# Interface mutations in a minibinder against a Bacillus HNH endonuclease

The target is an HNH endonuclease from Bacillus, or possibly one domain of it. The site spans strands, loops and helices, mixing hydrophobic and aromatic side chains with charged ones. All structures and outcomes described here come from computation and remain unverified by experiment.

Target sequence: MDQETEDAFLNLQLKKKEQWYCDFCGEIIESDKEGMFQWDSDLDLKAINFRIVHHKTVKQCHPKNNERHLSDGHLHWYTGSEGLSDLLTFKHKYKLDLLEFDEIIRRLHVDYYEEARKYFAISRNNGDEHDVYEIGDYSQAALKSIIRKYGKKVW

Starting binder sequence: MKEKILMLLISGGHGLFIFESEDGKYYVYLAEDKEKKEIPKELADEVIDLVDDLDNKKDYEPTPREFEKVQDEAFKKLIDYLGIKPEEQ

Here is the predicted structure of the unmutated complex.
């Protein structure tokens, strides 16, 4: 089955690598031009609380109070091949939690990840896809399997 | 006394924070030195405006490389004022 045919059966809510969910409001960021990649920085240059949110010109999806410095960049700086290169370089600028940061890389650069992650909680609770949740083996087959199982909610 | 972080500058693997204290004074903090050093308000404003001018230009979005270059310039202005010449490792 070719990818176009398979994608039609998956009933995807997002255009792959073009749309993401906002971590603040939960609504769709319609393009990488309408988003921001944000994080908090502390005095030891530790970066935490990585998130993808709407650009301020679209919605006010920003924390109101923050004990740490709010840092950000345009979302489209981190998409595509150049954006992946810049994310990999980002690790040399900051002290960071690799598990948290790799989540952003997966959301921006792994097909089906942003769609599938909506179902991770229920899938894990049901005992599905042990390697996905135990060792982070986010294969294309595993992600599609999760979407196929839980993503056919219509109406 | 509360301090407000106004900006973080990163250049050559070094980080520098700009603070405003409650008494209206401005400080820089080099992450590696763990000490605050006072700077004039005019210098803090100049550095912050330098970075903000690039980010606030109408009808123009900077590239990551353009933003990095401006950060390097801002960082250098602060280091030059403080008389610090960090050596490359």

Target residues are labelled as such throughout; all others belong to the binder. Initially, the binder's sheet lies against target Leu43 and Leu45, while its second helix and the preceding loop meet target His76, Trp77 and Asp86. Each variant is made from the working design, the best design up to that point.

## Proline in place of Ala31, tyrosine in place of Asp55

Ala31, in a loop, rests against target Leu45, and Asp55, in the first helix, only grazes target His74. In this variant, interaction with the target is predicted to be favoured, and both mutations are kept.

Pro31 retains the leucine contact. Tyr55 hydrogen-bonds to the backbone and side chain of target Asp72 and lies against target His74 and Trp77, while Glu61 gains a salt bridge to target Lys33. The tyrosine's reach plausibly helps, although neither mutation is tested alone.

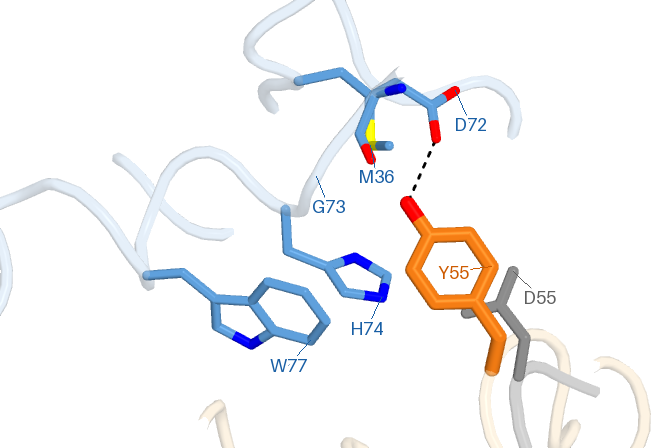
Tyrosine (orange) in place of Asp55 (gray), with target Met36, Asp72, Gly73, His74 and Trp77 in blue. Throughout, dashed lines are the polar contacts of just the one model drawn; the text counts only contacts that most of the models share.

## Glutamate in place of Pro64

Pro64, in the second helix, sits against target Trp77. Glutamate here sends predicted binding down, and the mutation is dropped.

Glu64 finds no lasting contact, the binder shifts, and Tyr55 loses its hydrogen bonds to target Asp72. A carboxylate is probably a poor neighbour for the tryptophan ring and for acidic target Asp86.

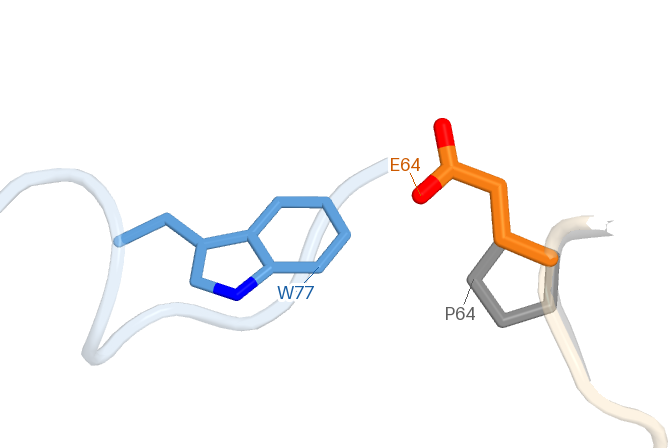
Glutamate in place of Pro64 with target Trp77, the earlier binder superimposed on the new pose.

## Leucine in place of Pro64

The same proline, whose partner is target Trp77, now gives way to a larger nonpolar residue. With leucine, modelled binding improves, and Leu64 joins the working design.

Leu64 keeps the tryptophan contact and also reaches target Asp86. It likely covers more surface without adding a charge.

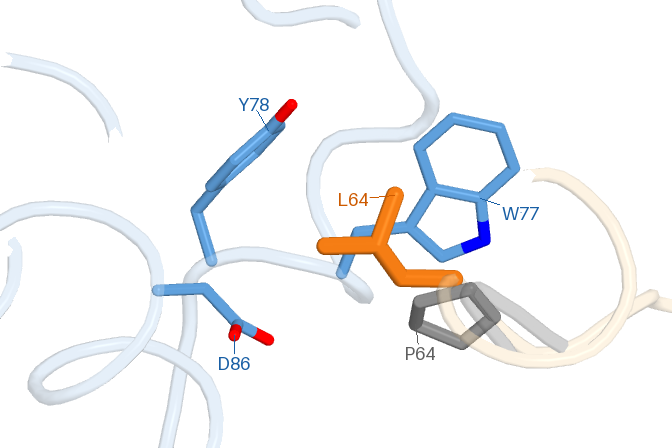
Leucine in place of Pro64, with target Trp77, Tyr78 and Asp86.

## Aspartate in place of Phe17, valine in place of Thr63, methionine in place of Phe67

Phe17, on the second strand, covers target Leu43 and Leu45. Loop residue Thr63 brushes target Trp77, against which Phe67 of the second helix rests. The computed verdict is a large loss, and the variant is discarded.

No reliable bound arrangement emerges, so its contacts are unknown. Placing a charge beside two leucines while removing a ring from beside the tryptophan may weaken both hydrophobic patches.

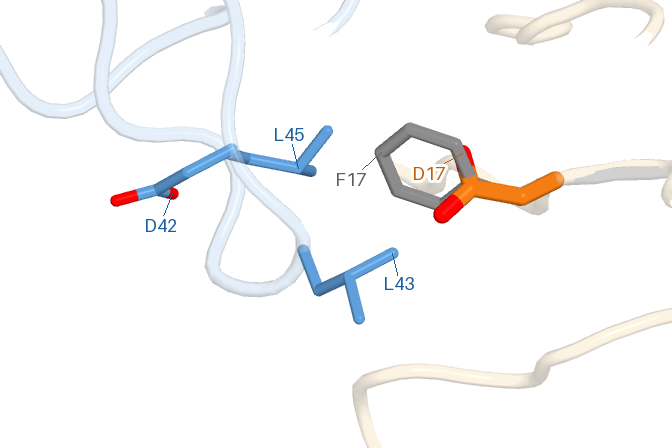
Aspartate in place of Phe17, overlaid on the earlier pose, with target Asp42, Leu43 and Leu45.

## Leucine in place of Phe17, methionine in place of Arg65, lysine in place of Glu68

Phe17 touches the two target leucines. In the second helix, Arg65 forms salt bridges with target Glu82 and Asp86, and Glu68 with target Lys93. Predicted affinity after these mutations is greatly reduced, and none is kept.

The binder cannot be placed with confidence. Lost charge pairing and a smaller side chain at position 17 are both possible causes.

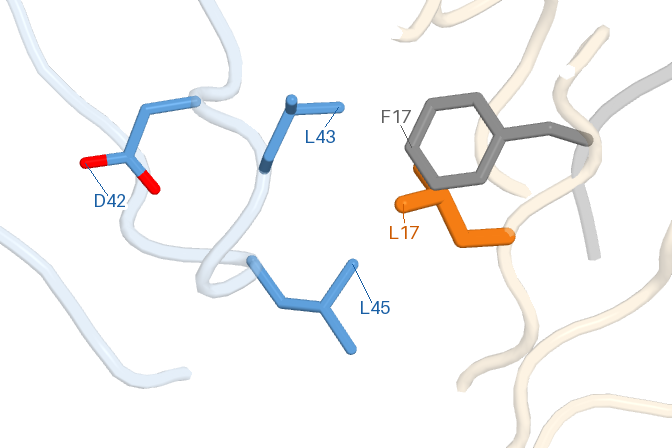
Leucine in place of Phe17, with target Asp42, Leu43 and Leu45.

## Arginine in place of Ile10, isoleucine in place of Phe19

Ile10, on the first strand, contacts target Lys93 and Tyr94; Phe19, on the second, contacts target Leu43. The pair is a predicted improvement on the working design and is carried forward.

Arg10 stays against target Tyr94 and hydrogen-bonds to the backbone of target Leu45. Ile19 has no stable contact, and Leu8 moves from target Leu45 and Tyr94 to target His69. The new hydrogen bond may outweigh the lost packing, but the two mutations' effects cannot be separated.

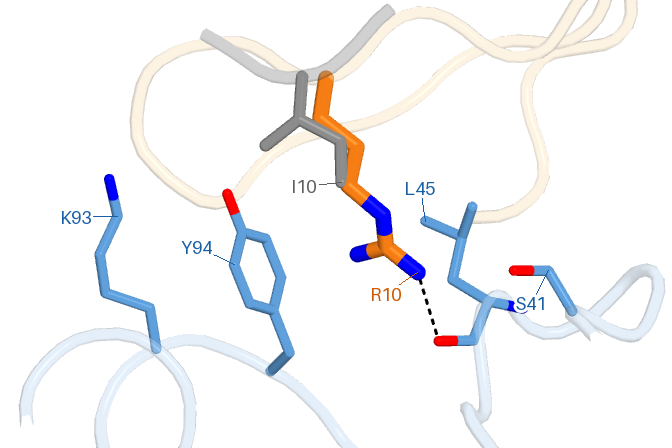
Arginine in place of Ile10, with target Ser41, Leu45, Lys93 and Tyr94.

## Methionine in place of Leu50, asparagine in place of Lys57, tyrosine in place of Phe67

Leu50, in the first helix, and Lys57, in the following loop, lack persistent target contacts, whereas Phe67 meets target Trp77. Under these mutations, interaction is expected to be favoured, and all three are retained.

Met50 and Asn57 still have no regular partner, and Tyr67 keeps the tryptophan contact. Elsewhere, Glu61 gains a hydrogen bond to target His74, and Leu64 reaches target Tyr78. The benefit may be indirect and cannot be assigned to one mutation.

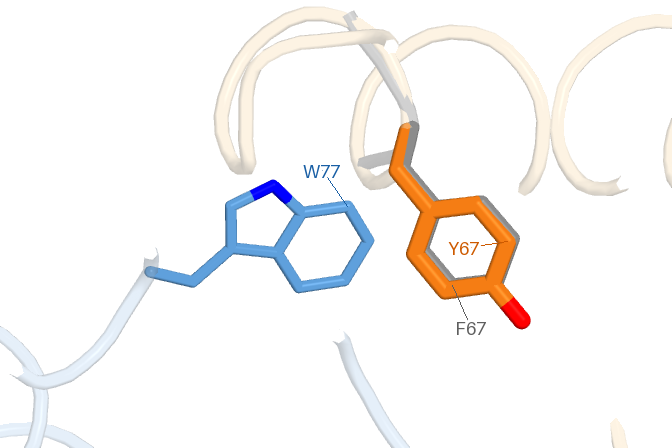
Tyrosine in place of Phe67, with target Trp77.

## Lysine in place of Arg10, glutamine in place of Pro31, phenylalanine in place of Leu64

Arg10 engages target Tyr94 and the backbone of target Leu45, Pro31 touches both target leucines, and Leu64 spans target Trp77, Tyr78 and Asp86. These mutations bring predicted binding far down, and the working design stands.

Lys10 keeps only the tyrosine contact, Gln31 trades the leucines for target Asp44, and Phe64 loses target Tyr78. The three local losses probably add up.

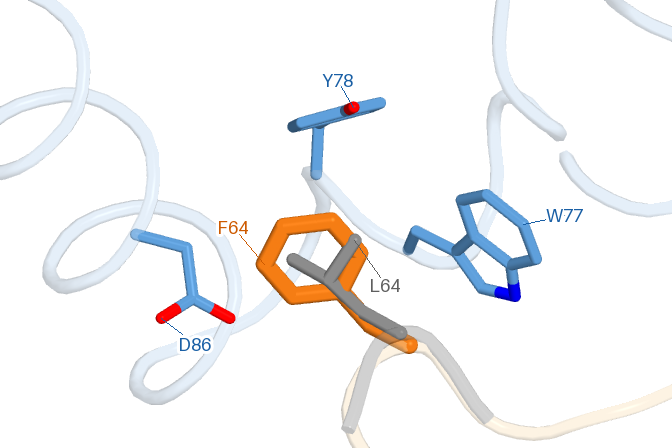
Phenylalanine in place of Leu64, with target Trp77, Tyr78 and Asp86.

## Valine in place of Leu8, leucine in place of Gly13, aspartate in place of Glu61

Leu8, on the first strand, touches target His69. In the loops, Gly13 skims target Lys93, and Glu61 hydrogen-bonds to and lies against target His74 and His76. With these mutations, modelled binding weakens, so they are set aside.

Val8 meets target Ser41, and Leu13 meets target Lys93. Asp61 pairs with target Lys33 and still bonds to target His76, but loses target His74. Aspartate may be too short to bridge the histidines, though the other mutations could contribute.

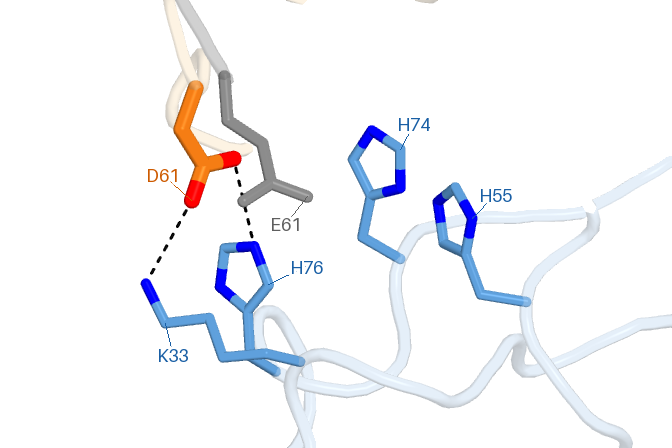
Aspartate in place of Glu61, with target Lys33, His55, His74 and His76.

## Alanine in place of Val28, proline in place of Glu61

Val28, on the third strand, has no regular target partner, while Glu61 bridges the two target histidines. The predicted result is a loss, and neither mutation is kept.

Ala28 makes no lasting contact, and Pro61 merely grazes target His76. Proline's inability to replace the hydrogen bonds is a likely cause, although alanine could also loosen the binder's fold.

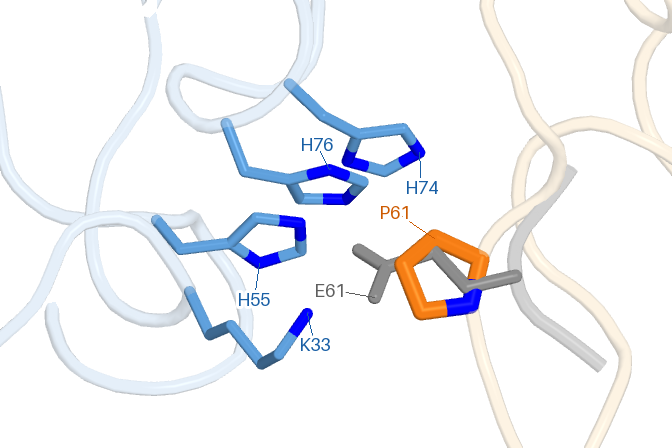
Proline in place of Glu61, with target Lys33, His55, His74 and His76.

## Arginine in place of Pro62, phenylalanine in place of Tyr67

The backbone of loop residue Pro62 hydrogen-bonds to target Trp77, which Tyr67 also touches. Computed affinity after these mutations is reduced, and the variant is dropped.

Both contacts survive, but Tyr55 and Glu61 lose hold of target His74, while Glu68 gains a salt bridge to target Lys93. Contacts at the mutated positions do not explain the result; a more flexible loop is one possibility.

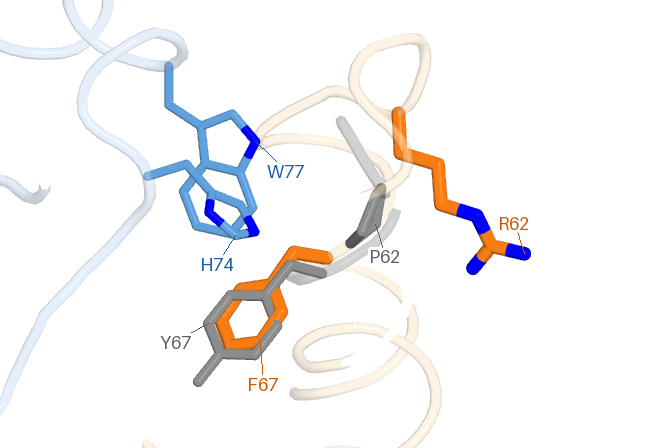
Arginine in place of Pro62 and phenylalanine in place of Tyr67, with target His74 and Trp77.

## Isoleucine in place of both Pro31 and Asn56

Pro31 lies on target Leu43 and Leu45, and Asn56, in the first helix, hydrogen-bonds to target Lys56. The variant is a large predicted regression from the working design and is not adopted.

Ile31 keeps only target Leu45, and Ile56 has no stable contact. Hydrogen bonds from Arg10 to target Leu45 and from Tyr55 to the side chain of target Asp72 also disappear, suggesting a disturbance across the interface.

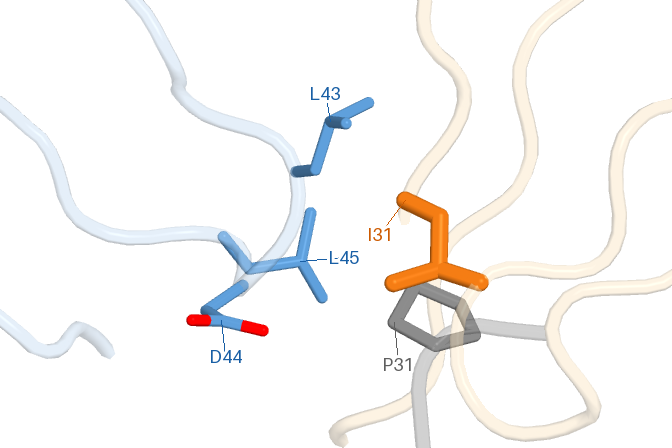
Isoleucine in place of Pro31, with target Leu43, Asp44 and Leu45.

## Serine in place of Thr63, methionine in place of Leu64

Thr63 lightly touches target Trp77, and Leu64 fits against target Trp77, Tyr78 and Asp86. In this variant, interaction is predicted to be disfavoured, so threonine and leucine remain.

The new residues keep the same partners, leaving the decline unexplained by contacts. The greater flexibility of unbranched side chains may carry a cost.

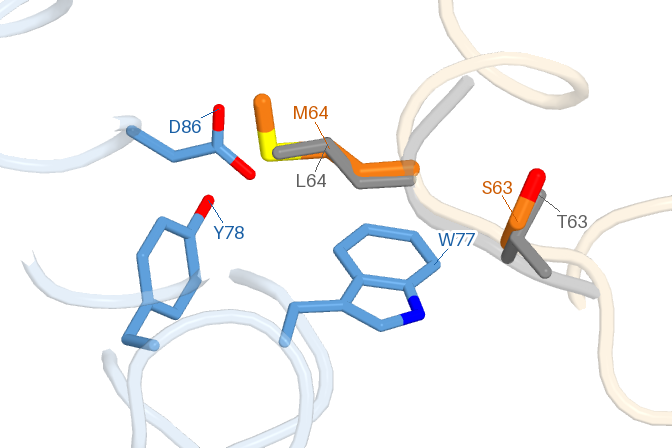
Serine in place of Thr63 and methionine in place of Leu64, with target Trp77, Tyr78 and Asp86.

## Glycine in place of Lys34

Lys34, on the fourth strand, forms a salt bridge with target Asp44. Glycine here leaves predicted binding about level, and the working design keeps its lysine.

Gly34 makes no lasting contact. The bridge appears to contribute little, as is common when water competes for an ion pair.

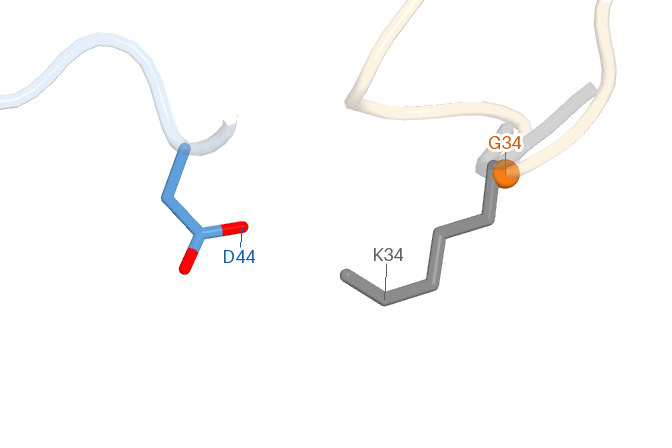
Glycine in place of Lys34, with target Asp44.

## Isoleucine in place of Arg10, asparagine in place of Gly15, alanine in place of Phe17

Arg10 bonds to the backbone of target Leu45, a residue that Gly15 on the second strand just reaches. Phe17 covers both target leucines. With these mutations, binding is expected to weaken, and they are discarded.

Ile10 touches target Lys93 and Tyr94 but lacks the hydrogen bond. Asn15 and Ala17 contact only target Leu45, and Lys34 loses its salt bridge. The missing hydrogen bond and thinner cover of target Leu43 are plausible causes.

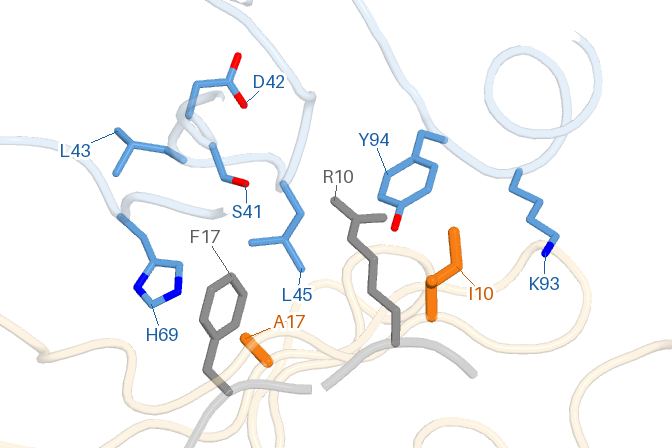
Isoleucine in place of Arg10 and alanine in place of Phe17, with target residues including Leu43, Leu45, Lys93 and Tyr94.

## Leucine in place of Glu61, glutamine in place of Arg65

Glu61 bonds to target His74 and His76, and Arg65 pairs with target Asp86. The computed verdict is a loss, leaving the working design unchanged.

Leu61 rests against target Lys33 instead, and Gln65 hydrogen-bonds to target Glu82. These contacts probably fail to make up for the histidine bonds and the salt bridge.

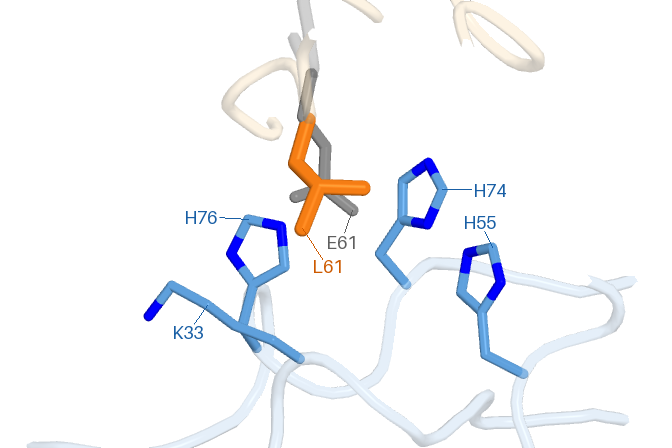
Leucine in place of Glu61, with target Lys33, His55, His74 and His76.

## The final design and what the target wants

The best design carries Arg10, Ile19, Pro31, Met50, Tyr55, Asn57, Leu64 and Tyr67. Its predicted binding is far better than that of the starting design, and its interface is modelled with confidence.

Final binder sequence: MKEKILMLLRSGGHGLFIIESEDGKYYVYLPEDKEKKEIPKELADEVIDMVDDLYNNKDYEPTLREYEKVQDEAFKKLIDYLGIKPEEQ

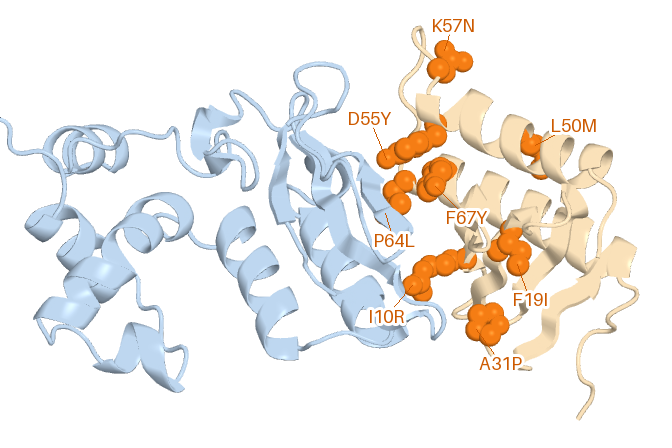
The final complex, with the target pale blue, the binder pale orange and side chains differing from the start as orange spheres.

Around target Trp77, the predictions favour aromatic and nonpolar cover from Tyr55, Leu64 and Tyr67, with a backbone hydrogen bond from Pro62. Position 64 offers the cleanest evidence: as single mutations, leucine improves on proline and glutamate falls below it. At target Leu43 and Leu45, the favoured designs present the broad ring of Phe17 and the compact ring of Pro31.

Beside these patches, the predictions favour polar groups that reach specific partners: Arg10 to the backbone of target Leu45, Tyr55 to target Asp72, Asn56 to target Lys56, Glu61 to target His74 and His76, and Arg65 to target Asp86. The salt bridge from Lys34 appears dispensable.

The predictions disfavour an acid at position 64. They also disfavour variants that shrink or charge position 17, replace Pro31 or Pro62, shorten or remove the acidic side chain at 61, or neutralise 65, although these latter lessons come from combined mutations and are less certain for any single position.